# Reading the mutations of a minibinder against a Rathayibacter protein

The starting design is a 70-residue minibinder with a long opening loop and three helices, and it has no reliable placement on its target. That target is a regulator of ribonuclease activity B domain-containing protein from Rathayibacter, or possibly one domain of it.

Target sequence: MSEQSTAPDTSAVGTPAPGTPVSSAPVSSTPASSRPSALEAQRERAAQQLEVRLRYGDQVCELREVDHFAVFSSRSRARRAGRALVASGFEIAISRLRLRLVLVASHHAAVDEEATTAFLRQVIDAVEREGGRYDGWRAEIVPAH

Starting binder: RRRRRRRPFPLPSNATPREQFEAMIDYLRERGELSPEEEAELRAKFAALMERGSGALIAQFLYLLYLYIN

Predicted complex (target, then binder):
């Protein structure tokens, strides 16, 4: 109902994302005062996903569209993060759902370990610099031939 | 009784946009939360987005629908 730019309630839109943290088993073994950063949590999820992709025959070094999801508490913060990501070559879409400002950032990338570490660092930095919360990424399997 | 949506609507991160859309429509229909008129409107919006081709806008539409469900 809070989507005022779309009068009907039927305008709910969104892409399912791996939005739940999988950090029930943090990878850090530092003293208990340490919590995994968003980057560390997402790298662990990406590693688990990479294993699945390899079993399904994904050509992980091939470029494909990768979509990133984040939420912000204000439109100006979402716009600032979006401008930084546009400057880095991402395509950006921002909309509101209830009290959340939703940002989607899309680009083409591989999904091997090195590529995922790089885009996770890049997008999470831009999002958190503006106080947003990174909510995950998705990309299709690229099959052989 | 508050809305408890503890079962996230899980789609594999490897699903295509159409697969994600159809699964969410099926989910809403099975729960009785989607009238035929609402379904037709969602399908028309999705079809227009798929035709116009912006990956980010398609992903945004699906993510917002996912958030609405969950």
């Amino acid at each position: 109902m809070s989507e005022q730019s779309t009068a009907p309630d039927t305008s709910a839109v969104g892409t399912p994302a791996p939005g739940t943290p999988v950090s029930s088993a943090p990878v850090s073994s530092t003293p208990a005062s340490s919590r995994p950063s968003a980057l560390e949590a997402q790298r662990e999820r990406a590693a688990q996903q990479l294993e699945v992709r390899l079993r399904y025959g994904d050509q992980v070094c091939e470029l494909r569209e990768v979509d990133h999801f984040a939420v912000f508490s204000s439109r100006s913060r979402a716009r600032r993060a979006g401008r930084a990501l546009v400057a880095s070559g991402f395509e950006i879409a921002i909309s509101r759902l209830r009290l959340r400002l939703v940002l989607v950032a899309s680009h083409h990338a591989a999904v091997d370990e090195e590529a995922t570490t790089a885009f996770l660092r890049q997008v999470i930095d831009a999002v958190e610099r503006e106080g947003g919360r990174y909510d995950g990424w998705r990309a299709e399997i690229v099959p052989a031939h | 009784r508050r809305r408890r949506r503890r079962r996230p609507f899980p789609l594999p991160s490897n699903a295509t946009p159409r697969e994600q859309f159809e699964a969410m429509i099926d989910y809403l229909r099975e729960r009785g939360e989607l009238s035929p008129e609402e379904e037709a409107e969602l399908r028309a919006k999705f079809a227009a987005l798929m035709e116009r081709g912006s990956g980010a806008l398609i992903a945004q539409f699906l993510y917002l629908l996912y958030l609405y469900i969950n």

All structures and outcomes here come from computation, and none from experiment. Each step mutates the best binder so far, called the reference, and is compared with it.

## L to R at position 62, Y to F at position 68

What happens when helix 3 gains a charge and loses a hydroxyl? Predicted binding is reduced. Neither design docks reliably, so contacts cannot say why.

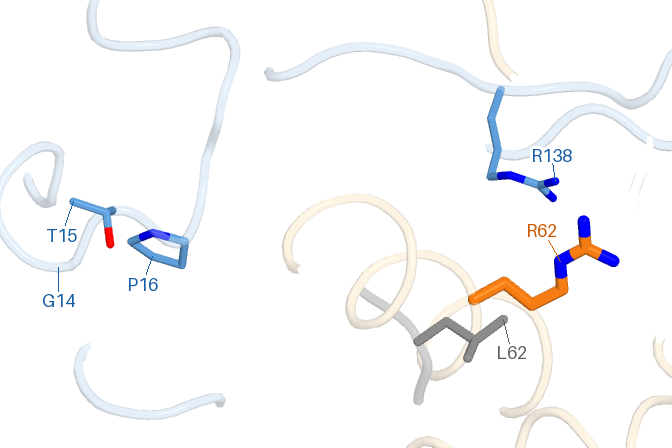
L to R at position 62 with target G14, T15, P16 and R138, showing the old side chain in gray, the new in orange and the target's in blue. Throughout, dashed lines are the polar contacts of just the one model drawn; a bond that most other predictions lack is treated as absent in the text.

## Y to Q at position 63, L to M at position 67

Does helix 3 benefit from more flexible side chains? The variant underperforms in silico, and its placement stays uncertain.

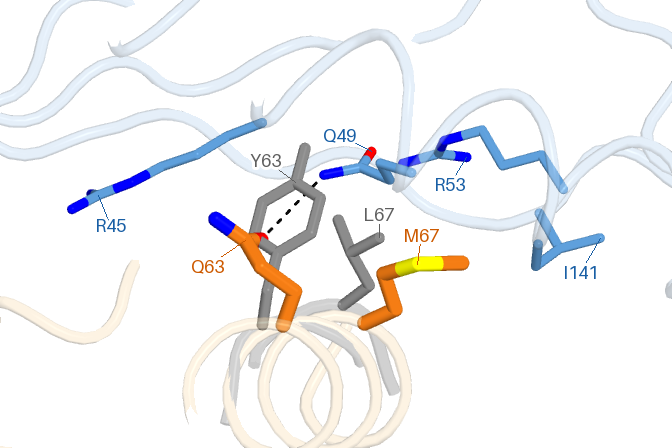
Y to Q at position 63 and L to M at position 67, the old binder overlaid on the new pose, with target R45, Q49, R53 and I141.

## L to Y at position 64, L to A at position 67

What if one helix 3 leucine grows and another shrinks? Predicted binding falls, with no dependable interface to interpret.

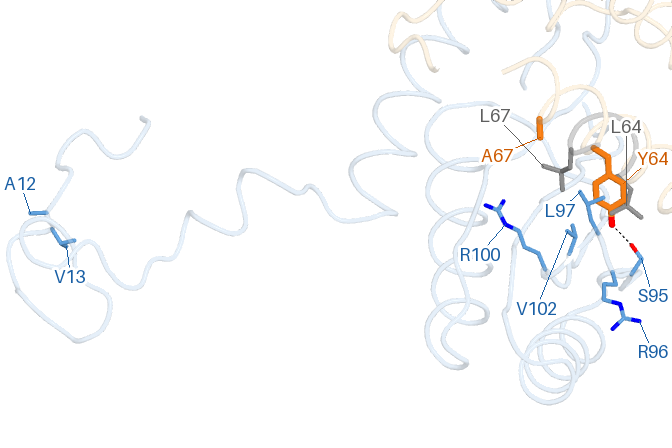
L to Y at position 64 and L to A at position 67, with target S95, L97 and V102.

## K to E at position 45, L to Q at position 57

How does a charge reversal in helix 2 fare alongside a polar swap in helix 3? The pair underperforms in silico, and the binder remains unsettled.

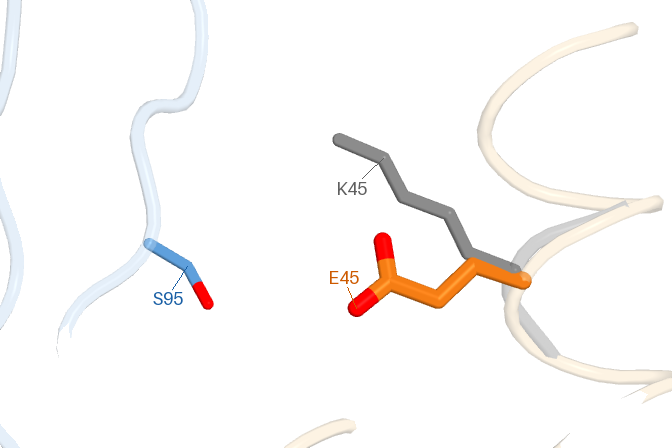
K to E at position 45, the old binder overlaid on the new pose, with target S95.

## I to K at position 58, F to N at position 61

Does it help to make two hydrophobic helix 3 residues polar? Predicted binding is reduced, and the pose is too doubtful to supply a reason.

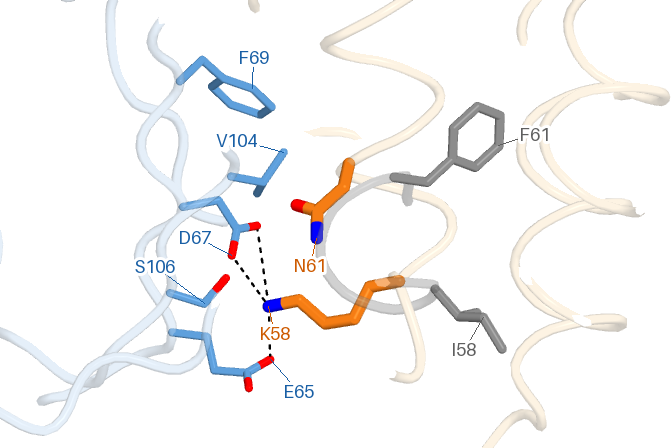
I to K at position 58 and F to N at position 61, the old binder overlaid on the new pose, with target E65, D67 and F69.

## G to N at position 55, Y to L at position 66

What comes of adding an amide to helix 3 and removing a ring? This variant underperforms in silico, without a clear pose. The starting design remains the reference.

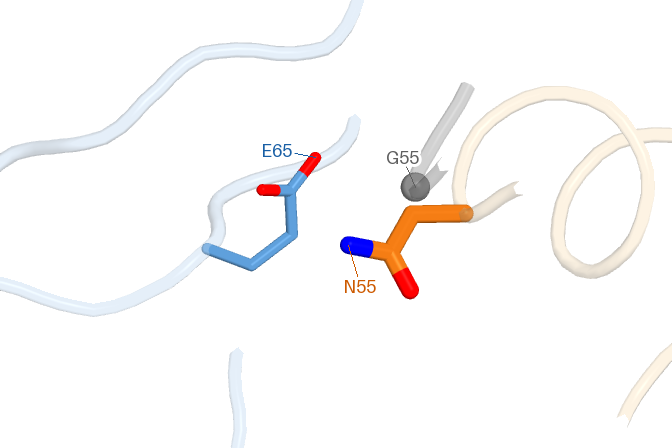
G to N at position 55, with target E65.

## N to M at position 14, R to K at position 29

What about a hydrophobic residue in the loop and a conservative swap in helix 1? Predicted binding is greatly improved, and both mutations enter the reference.

The binder now docks convincingly. Its M14 lies against target Q49, V52, R53 and I141, and forms a backbone hydrogen bond with I141. Methionine plausibly suits this patch of branched hydrocarbons and long side-chain stems. Binder K29 makes no lasting target contact, so M14 is the likelier cause, though it is not tested alone.

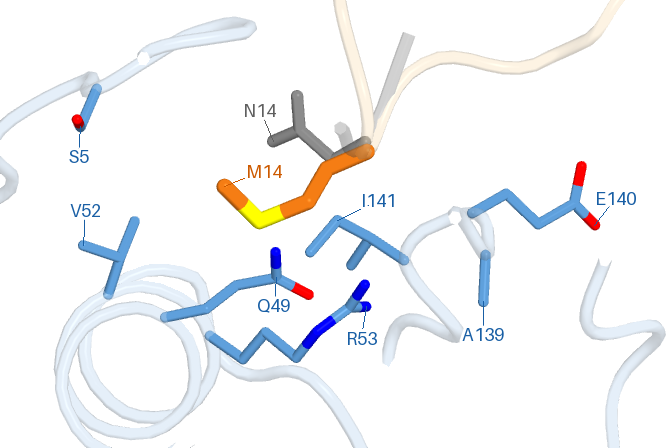
N to M at position 14, with target Q49, V52, R53 and I141.

## P to I at position 12, L to H at position 64

Do a loop isoleucine and a helix 3 histidine help? Together they underperform in silico. Position 12 only grazes target R138 either way. Binder H64 gives up leucine's packing against target L97 and V102 for a hydrogen bond to S95, perhaps a poor trade. Binder Q20 also loses contact with target R138.

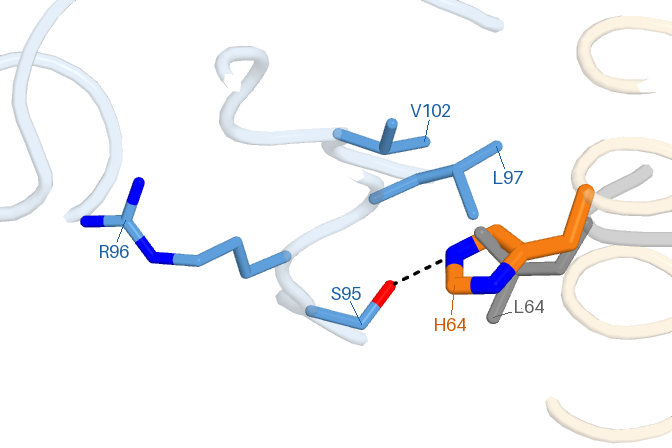
L to H at position 64, with target S95, L97 and V102.

## P to D at position 10, S to P at position 13

What if the loop loses one proline and gains another? Predicted binding is essentially unchanged, and the reference stays. Neither residue at position 10 steadily meets the target. Binder P13 loses serine's backbone hydrogen bond to target A139, and binder A15 loses one to target R138, suggesting that these bonds are dispensable.

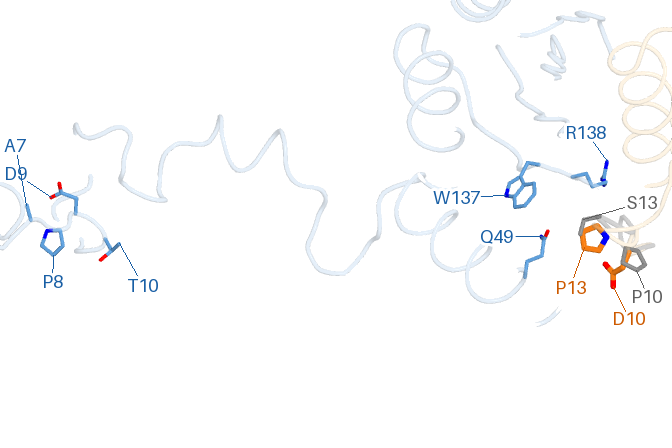
P to D at position 10 and S to P at position 13, with target Q49, W137 and R138.

## G to P at position 55, Q to M at position 60

How does helix 3 respond to a proline and a methionine? The variant outperforms the reference in silico and replaces it.

Binder Q60 touches target A93 and hydrogen bonds to S95, whereas M60 spreads across the target's strands at A93, I94, S95, V102, L103 and V104. A flexible, nonpolar chain seems well matched to this largely hydrophobic surface. Binder P55 rests on target E65, which glycine only brushes, and the backbone of binder A56 gains a hydrogen bond to target E91. Either mutation could contribute.

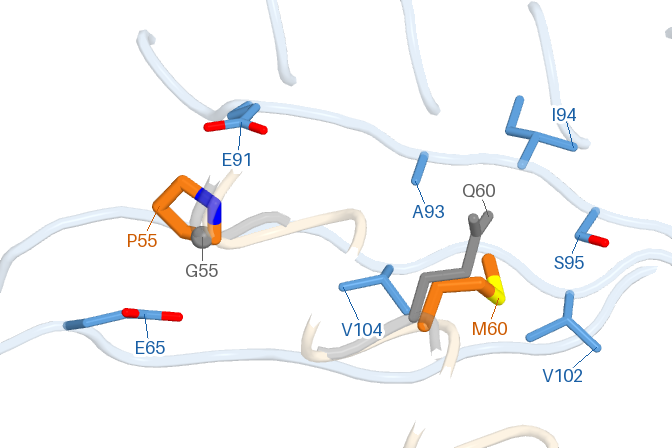
G to P at position 55 and Q to M at position 60, with target E65, A93, S95, V102 and V104.

## P to V at position 12, A to G at position 15

Does loosening the loop matter? Predicted binding is about the same, so neither mutation is kept. The backbone of binder G15 bonds to target R138, and binder L11 gains packing against target F69 and D135. Meanwhile, binder S13 loses hydrogen bonds to target Q49 and A139, and binder T16 leaves target E140. These changes may cancel.

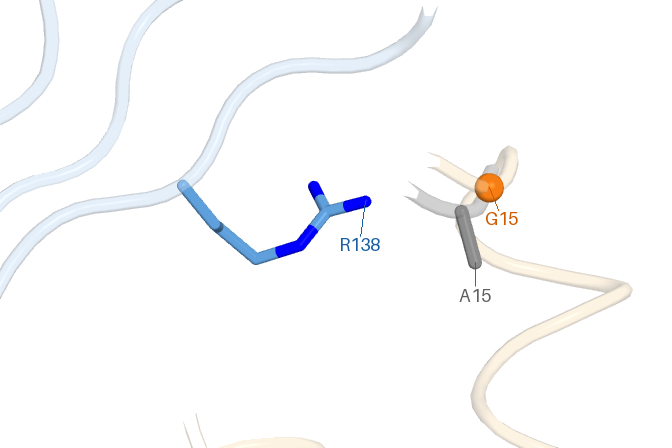
A to G at position 15, with target R138.

## M to N at position 14, P to G at position 55

What happens when two starting residues return? Predicted binding is reduced. Binder N14 hydrogen bonds to target Q49 and still touches I141, but lacks methionine's packing against V52 and R53. Binder G55 only skims target E65, and binder A56 loses its bond to target E91. Lost packing at either site may be responsible.

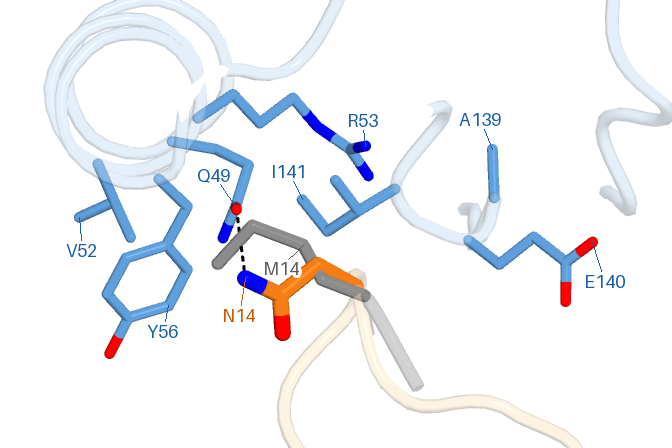
M to N at position 14, with target Q49, V52, R53 and I141.

## P to K at position 17, A to P at position 56

What if helix 1 trades proline for lysine while helix 3 gains a proline? Predicted binding is improved, and both mutations join the reference.

Where binder P17 merely brushes target E140, the positive K17 forms salt bridges with the target's acidic E65 and D67. Binder P56 lacks the amide hydrogen for a backbone bond to target E91, but keeps alanine's packing against E91 and I92 and adds A93, V104 and S106. Binder A59 also meets target F69. The gains apparently outweigh lost contacts from binder Q20 and S54 to target R138 and E91, respectively.

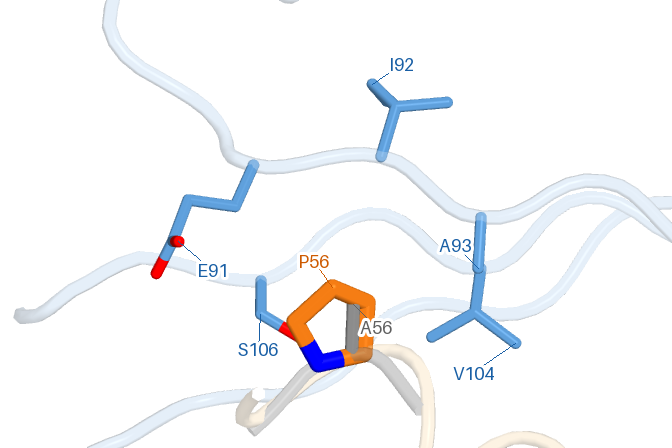
A to P at position 56, with target E91, I92, A93, V104 and S106.

## K to P at position 17, M to L at position 60

Can leucine stand in for methionine while proline returns to helix 1? The combination underperforms in silico. The salt bridges vanish, and binder L60 misses target I94 and L103. The pose shifts, and binder L57 now meets target A93, so the cost is hard to assign to either mutation.

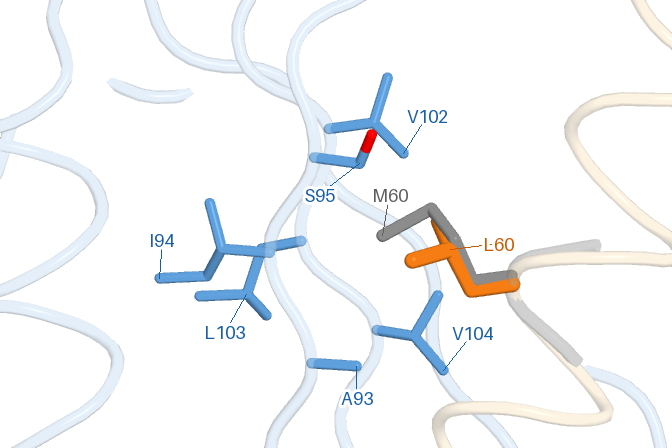
M to L at position 60, with target A93, I94, S95, V102, L103 and V104.

## M to Q at position 60, L to E at position 64

How do two polar replacements in helix 3 fare? Predicted binding drops. Both hydrogen bond to target S95, but binder Q60 retains packing only with target V104, and binder E64 leaves target L97 and V102. Binder Y63 also stops packing against target D135. The hydrogen bonds seem not to repay the lost hydrophobic contact.

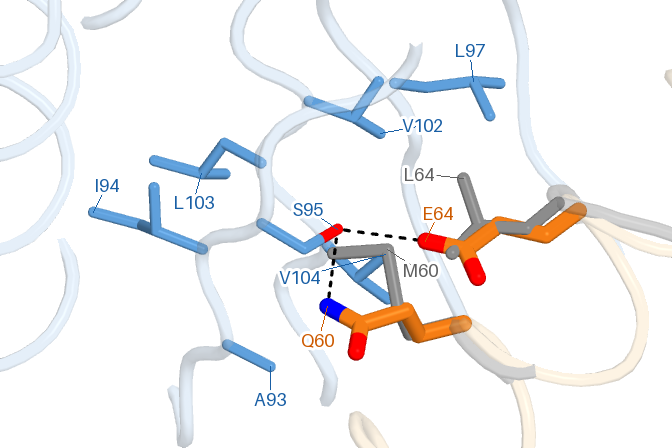
M to Q at position 60 and L to E at position 64, with target S95, L97, V102 and V104.

## S to P at position 13, T to S at position 16

Does stiffening one loop position and trimming another make a difference? Predicted binding is effectively unchanged, and the reference stands. Binder P13 keeps the backbone bond to target A139 this time and leans on Q49, while binder S16 meets target E140 as threonine does.

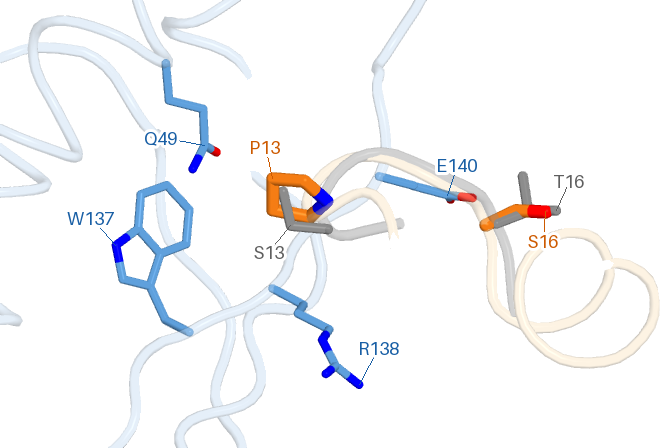
S to P at position 13 and T to S at position 16, with target Q49, W137, R138 and E140.

## K to L at position 17, M to Y at position 60

What follows from removing a helix 1 charge and adding a helix 3 ring? Predicted binding is sharply reduced. Binder L17 cannot form the salt bridges and lies against target R138 instead. Binder Y60 hydrogen bonds to the backbone of target R96 but loses A93, I94 and L103, and the pose shifts. Lost charge pairing and a bulky, rigid ring may both hurt.

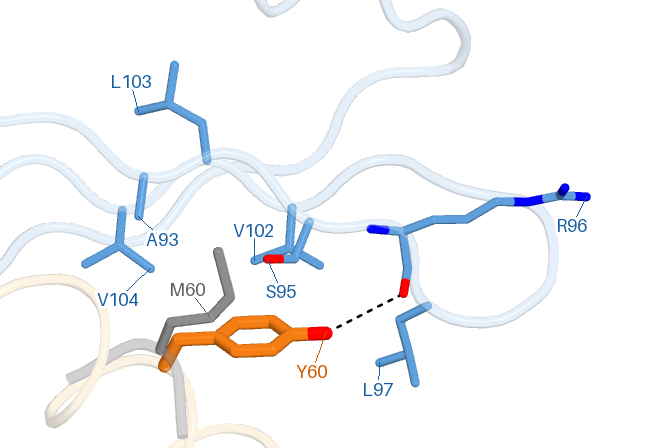
M to Y at position 60, with target A93, S95, R96, V102 and V104.

## L to E at position 64, L to F at position 67

What if two helix 3 leucines become acidic and aromatic? The variant roughly ties in silico and is not kept. Binder E64 loses target V102 but stays on L97 and hydrogen bonds to S95, while binder F67 preserves leucine's contact with target L97. Glutamate is therefore tolerated here, hinting that its earlier setback owes more to Q60, unless F67 compensates.

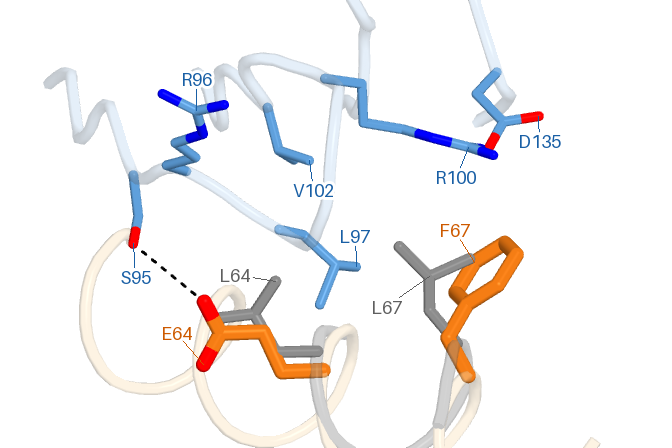
L to E at position 64 and L to F at position 67, with target S95, L97 and V102.

## The final design and what the target favors

The best design carries M14, K17, K29, P55, P56 and M60. It far outperforms the start in silico and has a confidently predicted interface.

Final binder: RRRRRRRPFPLPSMATKREQFEAMIDYLKERGELSPEEEAELRAKFAALMERGSPPLIAMFLYLLYLYIN

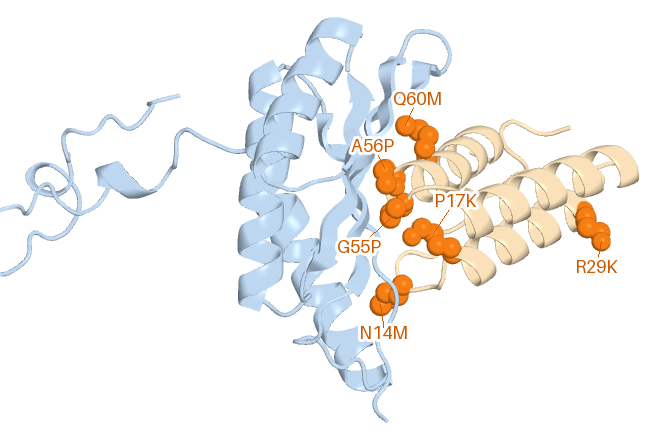
The final complex, with the target pale blue, the binder pale orange and side chains that differ from the start as orange spheres.

The predictions favor flexible hydrophobic side chains at two sites: binder M14 between the target's helix and I141, and binder M60 across the target's strands. They also favor a positive charge at binder position 17, facing target E65 and D67, and compact prolines at binder positions 55 and 56. Binder Y63 extends the interface over target F69, V102 and D135, while binder L64 and L67 cover target L97.

Binder loop positions around M14 tolerate several substitutions. The designs to avoid give up the charge at position 17, replace either methionine, or trade broad packing for an isolated hydrogen bond. Because mutations come in pairs, each single-position preference remains an inference.